Engineer: How does a nanobody grip a site that mixes exposed tryptophans, small polar side chains and basic residues? The target is a YdhG-like domain-containing protein from Actinomycetes, possibly a single domain of it.

Target: MATRIAEPGEPIIEFFADWLDGISNPTNRAIAERILAWVHEEFPDLGYRFAWKQPMFTHHGTFIIGFSPATNHISFAPERAGIVKWEPQLKQRGLSYGKMMVRLPWDQPIPFDLLRDVIAFNIDDKRDVTSFWRK

Starting nanobody: QVQLVESGGGLVQAGGSLRLSCAASGITDGIFFMGWYRQAPGKERELVAGILIIFDITYYADSVKGRFTISRDNAKNTVYLQMNSLKPEDTAVYYCAAREDPEDDGRYWGQGTQVTVSS

This is the structural model for those sequences.
Amino acid sequence: MATRIAEPGEPIIEFFADWLDGISNPTNRAIAERILAWVHEEFPDLGYRFAWKQPMFTHHGTFIIGFSPATNHISFAPERAGIVKWEPQLKQRGLSYGKMMVRLPWDQPIPFDLLRDVIAFNIDDKRDVTSFWRK
Amino acid sequence: QVQLVESGGGLVQAGGSLRLSCAASGITDGIFFMGWYRQAPGKERELVAGILIIFDITYYADSVKGRFTISRDNAKNTVYLQMNSLKPEDTAVYYCAAREDPEDDGRYWGQGTQVTVSS
């Protein structure tokens, strides 16, 4: 599966249209669309790409955050370091998470305050990273 | 560097089952994907099943959905491919792959294991 990288100025919802269409529940699709739009509005300097069938946001070519839908939740992936950094808050909020991702139930409010903190931390923490992943 | 060691291939009759294993060793903390590709004679290598580790989710080619199951042993850096209801069209060399960079297809490859399904 080849990576697709958005051109500057490419509308984010059009770029991810096929991915959004793959979310069969229309309420969940609208939530996913809102998340993508929100990230782009709050962090307009992030690039975005479609890799391995998932949306990924980058800063100067390095991975910042990615999203993956499932039947009952949408996951975000902030790299292992992001999970480690935010684990106390993930526990306090009662969120389900694994080693590499956090699960956000479709039927609960999306914690945009947490997402903002996660993304802002990764942008700053990875400011000197030149590879796609943290070392 | 990452080293991949495959096992479990062989000859099986149609309708039968096989279980493939792939153990990863070396420096593995940058791997975001592990999976199985296959290559039949005269065909290009194709993705069969994979685990996208950054999301802990699985992918399957349409031709194997419902018949094949990929799983991962987190403690041992090992992925498994359970192949059920095998068909002659599944005959191929199966390769384990691991990736560190989404820009590259299959940065690390195993040696391949032959799966032959007889009618």
């Amino acid at each position: 599966m080849a990576t697709r990288i958005a051109e500057p100025g490419e509308p984010i919802i059009e770029f991810f249209a096929d991915w959004l269409d793959g979310i069969s529940n229309p309420t969940n699709r609208a939530i996913a669309e809102r998340i993508l739009a929100w990230v782009h509005e709050e962090f307009p300097d992030l690039g975005y790409r479609f890799a391995w069938k998932q949306p990924m946001f980058t800063h100067h070519g390095t991975f910042i955050i990615g999203f993956s839908p499932a039947t009952n939740h949408i996951s975000f992936a902030p790299e292992r370091a992001g999970i480690v950094k935010w684990e106390p808050q993930l526990k306090q909020r009662g969120l389900s998470y694994g080693k590499m991702m956090v699960r956000l139930p479709w039927d609960q409010p999306i914690p945009f305050d947490l997402l903002r903190d996660v993304i802002a931390f990764n942008i700053d923490d990875k400011r000197d990273v030149t590879s796609f992943w943290r070392k | 560097q990452v080293q991949l060691v495959e096992s479990g291939g062989g000859l099986v009759q149609a309708g039968g089952s096989l279980r493939l294993s792939c153990a990863a060793s070396g420096i593995t903390d940058g791997i975001f994907f592990m999976g199985w590709y296959r290559q039949a004679p005269g065909k290009e290598r194709e993705l069969v099943a994979g685990i996208l580790i950054i999301f802990d989710i699985t992918y399957y080619a349409d031709s194997v959905k419902g018949r094949f199951t990929i799983s991962r042993d987190n403690a041992k850096n090992t992925v498994y491919l359970q192949m059920n209801s095998l068909k002659p069209e599944d005959t191929a060399v199966y390769y384990c792959a691991a990736r560190e960079d989404p820009e590259d297809d299959g940065r690390y490859w195993g040696q391949g294991t032959q799966v032959t399904v007889s009618s």

Analyst: Every structure and change in binding here comes from prediction, not measurement. Numbering is sequential along each chain, with no antibody scheme. At the start, binder F32, F33, L52 and R99 gather around target W52, while binder F32, I54, E100 and P102 meet target W133. Both tryptophans lie in loops. Binder F55 rests on the target's strands.

Engineer: What about L52K with P102M? L52, in CDR2, touches target W52. P102, in CDR3, lies against target F132 and W133, and its backbone hydrogen-bonds to target T3.

Analyst: The calculation disfavors this candidate and gives no reliable bound arrangement. Putting a charge in a nonpolar contact or losing proline's rigidity could be responsible.

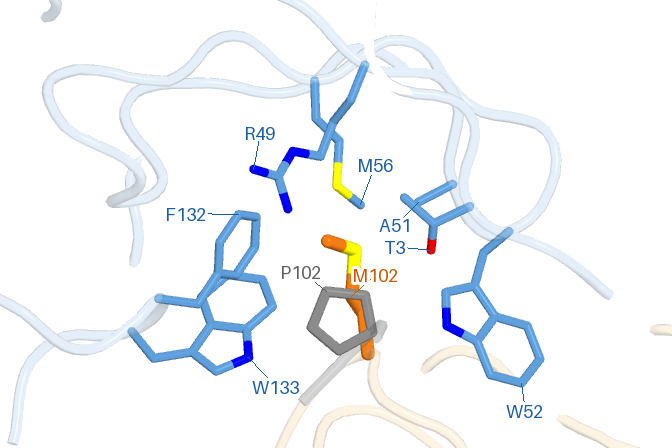
P102M is shown with the old side chain gray, the new one orange, and target residues including T3, F132 and W133 blue. Throughout, dashed lines are the polar contacts of just the one model drawn; a bond that most other predictions lack is treated as absent in the text.

Engineer: And changing only that proline, with P102T?

Analyst: It is less likely to bind, by the model, and its placement is uncertain. Threonine may fail to hold the loop as proline's ring does.

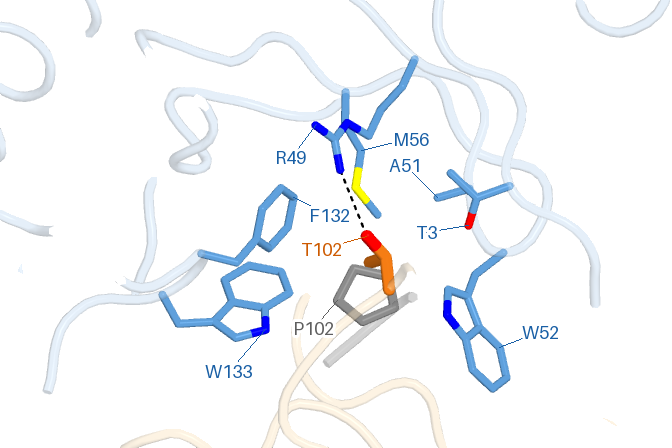
P102T is shown near target T3, W52, F132 and W133.

Engineer: Take F33M with F55H. F33, in CDR1, touches target W52, while F55, in CDR2, covers target Q54, G66 to S68, and S75 to A77.

Analyst: The pair is disfavored, with no dependable complex. Histidine is smaller and more polar, so it may cover the strands poorly, but the two effects cannot be separated.

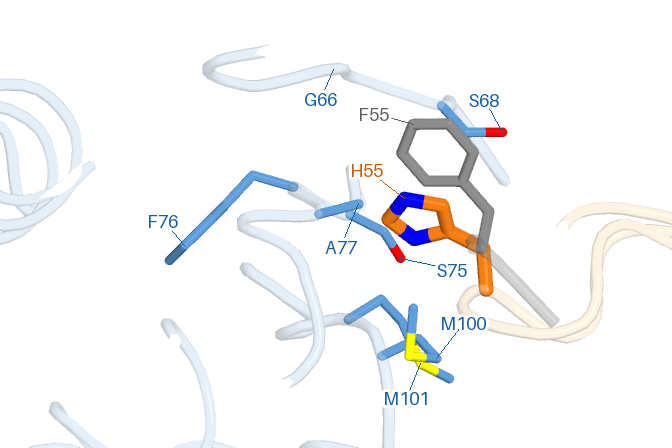
F55H is laid onto the earlier pose near target G66, S68, S75, F76 and A77.

Engineer: D56, in CDR2, touches target M101. What does D56K do?

Analyst: Predicted binding weakens, and the model cannot settle on a placement. Target K99 and R103 are nearby, so a positive charge may be unwelcome.

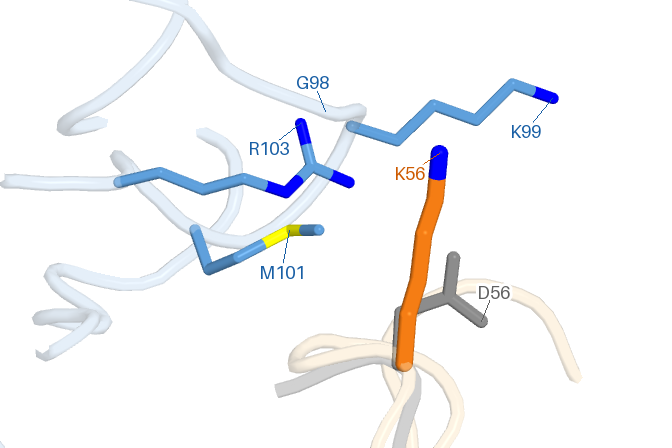
D56K is laid onto the earlier pose near target K99, M101 and R103.

Engineer: How about P102G, removing the ring beside target F132 and W133?

Analyst: The calculation disfavors it and leaves the complex unresolved. Glycine, like threonine and methionine, frees a backbone that proline probably holds in a useful shape.

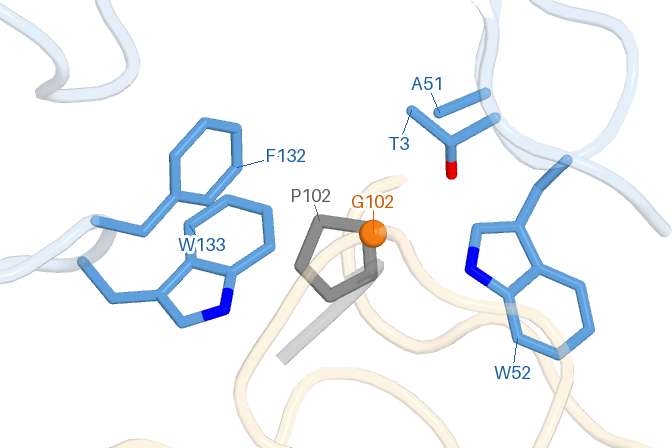
P102G is shown with target T3, A51, W52, F132 and W133.

Engineer: I54, in CDR2, contacts target F63, A77 and W133. What about I54F?

Analyst: Binding becomes less likely, by the model. There is no trustworthy structure to inspect, though the ring may be too bulky. The starting sequence remains the best design so far.

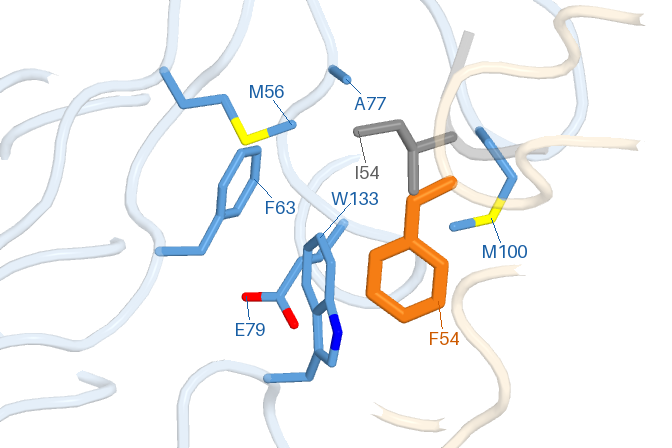
I54F is shown near target F63, A77 and W133.

Engineer: E100, in CDR3, hydrogen-bonds through its backbone to target W133. How does E100G fare?

Analyst: It is strongly favored by the calculation and becomes the best design so far. The backbone bond survives. Binder F32 gains target M100, binder P102 gains target A51, and binder I54 trades target F63 for W52. Removing the glutamate side chain may let the loops settle closer around the tryptophans.

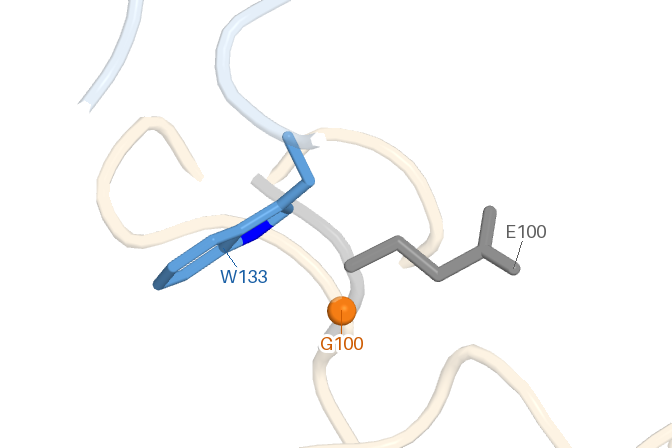
E100G is shown beside target W133.

Engineer: With G100 carried forward, binder D56 only grazes target M101. What about D56S?

Analyst: That is much less likely to bind, by the model, and has no convincing placement. So faint a contact does not explain it. Both serine and lysine remove a negative charge, which may matter near the target's basic residues.

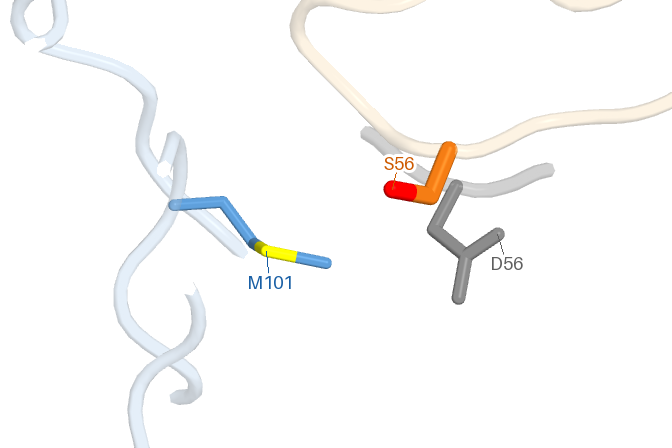
D56S is shown beside target M101.

Engineer: Consider G30R in CDR1 with I53L in CDR2. Neither original residue touches the target consistently.

Analyst: The calculation favors the pair, and both are kept. R30 lies along target K135 and hydrogen-bonds to the backbone of target R134 and K135, while L53 still makes no lasting contact. Arginine's reach is a plausible cause, though neither mutation is tested alone.

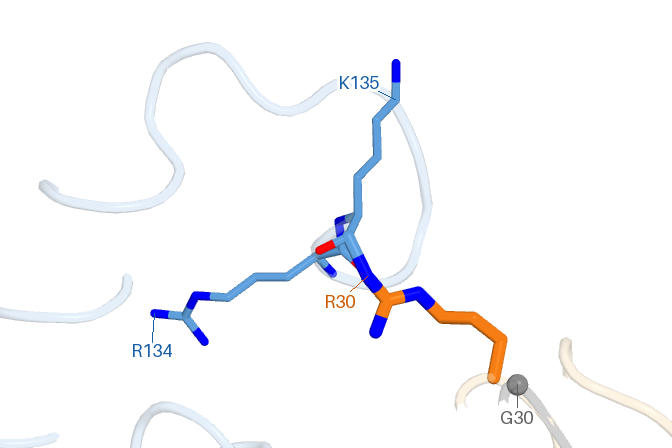
G30R is shown with target R134 and K135.

Engineer: What if R30Y replaces that arginine at the target's C-terminus?

Analyst: Predicted binding is essentially unchanged, so R30 stays. Tyrosine still contacts target K135 but loses the hydrogen bonds. Its ring may compensate, or those bonds may add little.

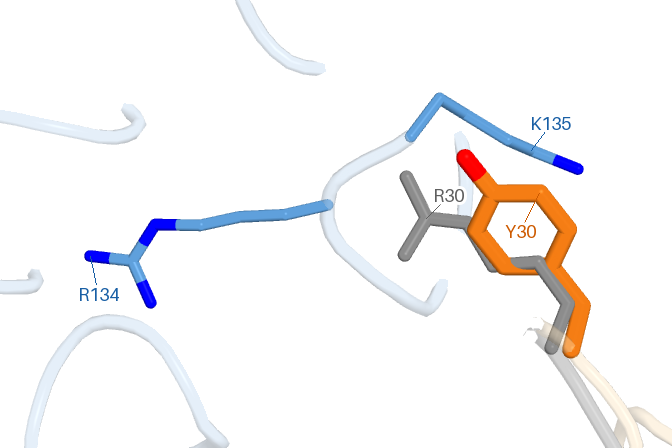
R30Y is shown with target R134 and K135.

Engineer: And L52I with P102K? L52 touches target W52, and P102 now sits against target A51, W52 and F132.

Analyst: This candidate is strongly disfavored, with no reliable complex predicted. That fits a need for proline, although isoleucine's different branching could also hurt.

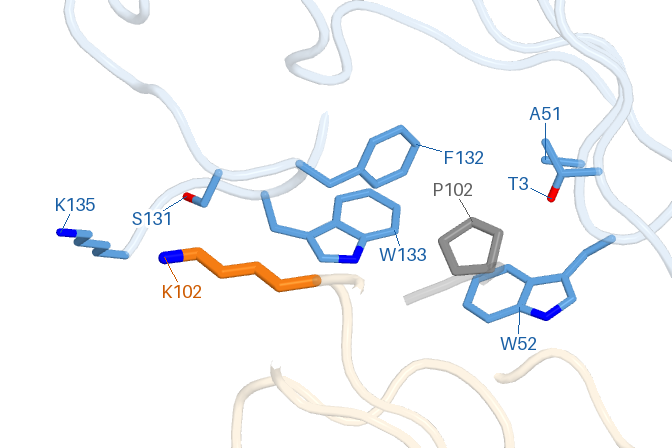
P102K is laid onto the earlier pose near target A51, W52, F132 and W133.

Engineer: What of F33A with E103D? F33 contacts target M1 and W52, and E103, in CDR3, touches target T3.

Analyst: The model rates it less likely to bind. D103 hydrogen-bonds to target T3 and forms a salt bridge with target R49, but A33 keeps only W52. Binder I54 gains target A77, while binder F55 loses target S75 and F76, and binder Y59 loses its bond to the W52 backbone. The new polar contacts apparently cannot offset the losses.

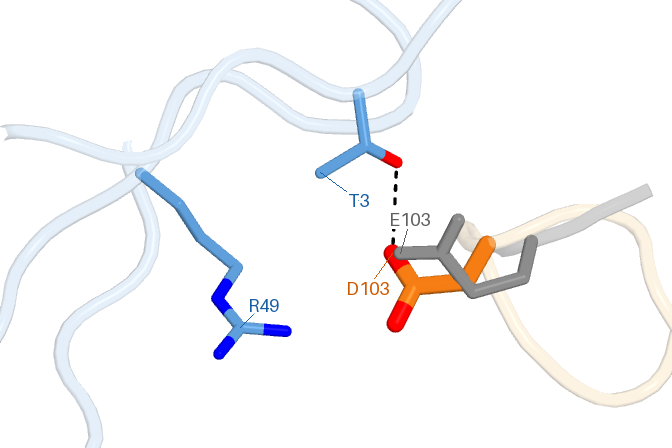
E103D is shown with target T3 and R49.

Engineer: And F33A alone, removing the ring beside target M1 and W52?

Analyst: It is also disfavored by the calculation. The same shifts appear at binder I54, F55 and Y59, so F33A is enough to cause them. The phenylalanine probably helps position CDR2 against the target.

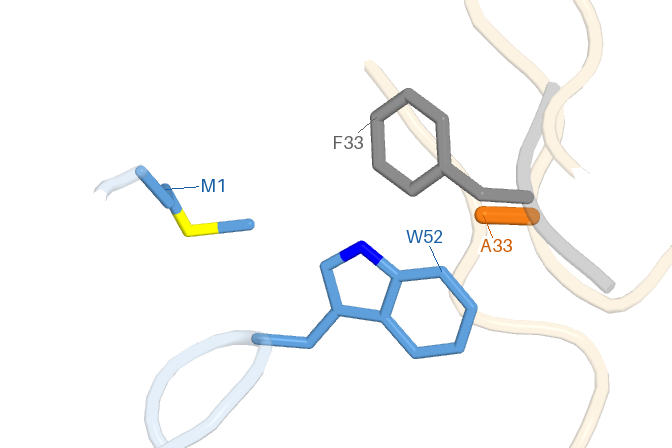
F33A is shown with target M1 and W52.

Engineer: R99, in CDR3, now only brushes target W52. What does R99I do?

Analyst: Binding becomes far less likely, by the model. Isoleucine does rest against W52, but binder F33 loses target M1, binder I54 loses W52, and binder Y59 loses its bond to that tryptophan's backbone. Arginine may support the surrounding loops despite making little contact itself.

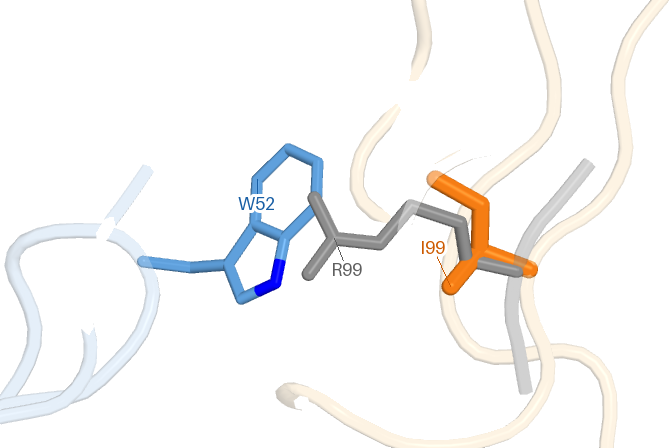
R99I is shown beside target W52.

Engineer: Suppose E103D comes with R107A, also in CDR3. E103 touches target T3, and R107 has no persistent target partner.

Analyst: The calculation favors this candidate, making it the best design so far. D103 adds a hydrogen bond to target T3, and binder D101 gains one to target W133. The shorter acid may fit better, or removing arginine may free the loop to adjust. Neither mutation can take sole credit.

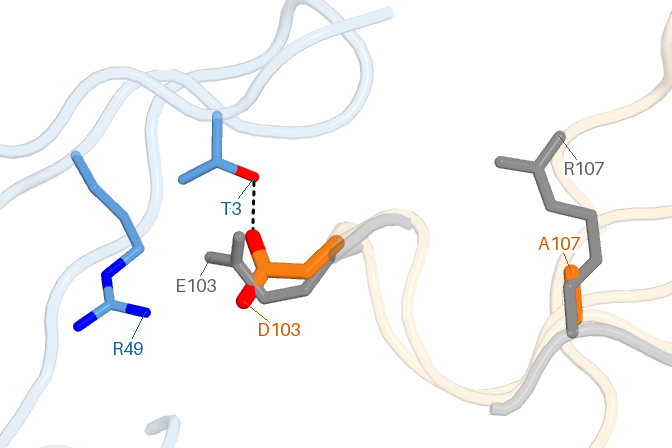
E103D and R107A are shown with target T3 and R49.

Engineer: From there, what about I57Y with Y59K, both in CDR2? I57 touches target Q54. Y59 lies against target M1 and K53 and hydrogen-bonds to the W52 backbone.

Analyst: They are heavily disfavored by the calculation. Y57 only skims target Q54 and S68. K59 retains the M1 and K53 contacts but loses the hydrogen bond and brings its positive charge close to K53. Binder F55 loses target S75 and F76, and binder I54 moves from target W52 to F63 and A77. Repulsion and added bulk may both displace CDR2.

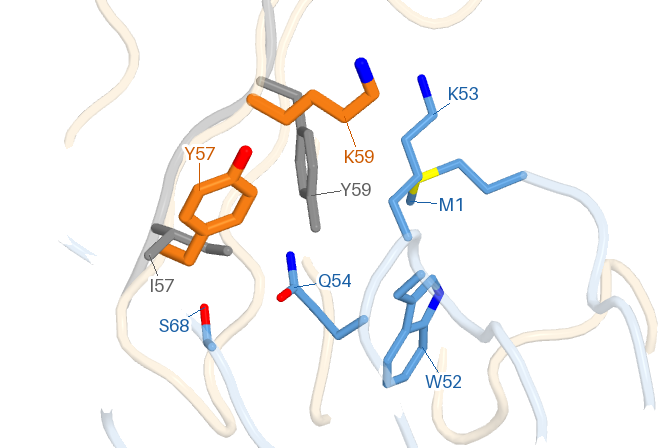
Y59K and I57Y are shown with target M1, W52, K53, Q54 and S68.

Engineer: Which design comes out best overall?

Analyst: The one carrying G30R, I53L, E100G, E103D and R107A. It is strongly favored over the start, and its interface is predicted with confidence.

Final nanobody: QVQLVESGGGLVQAGGSLRLSCAASGITDRIFFMGWYRQAPGKERELVAGILLIFDITYYADSVKGRFTISRDNAKNTVYLQMNSLKPEDTAVYYCAARGDPDDDGAYWGQGTQVTVSS

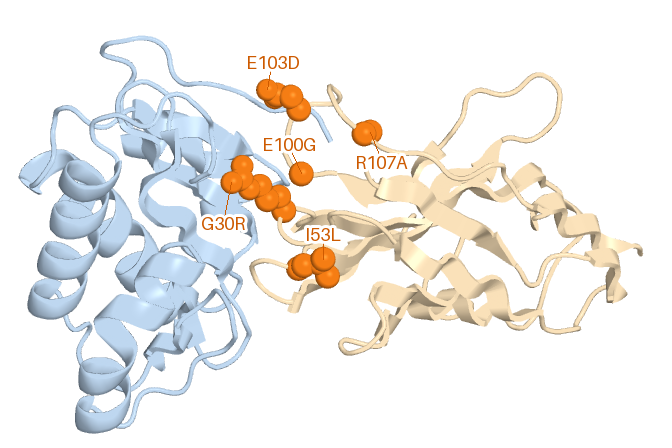
The final complex is shown with the target pale blue, the binder pale orange, and side chains that differ from the start as orange spheres.

Engineer: So what does this target want from a binder?

Analyst: The predictions favor nonpolar cover for target W52 and W133 from binder F32, F33, L52 and I54, with F55 across the strands and Y59 bonded to the W52 backbone. In the binder's CDR3, they favor glycine at 100, proline at 102, and aspartates at 101 and 103 for hydrogen bonds, the latter alongside A107. At binder position 30, arginine and tyrosine serve about equally against target K135. The predictions argue against replacing the proline, shrinking F33, enlarging I54, or combining a bulkier 57 with lysine at 59. They also favor keeping binder D56 and R99, which matter more than their light contacts suggest.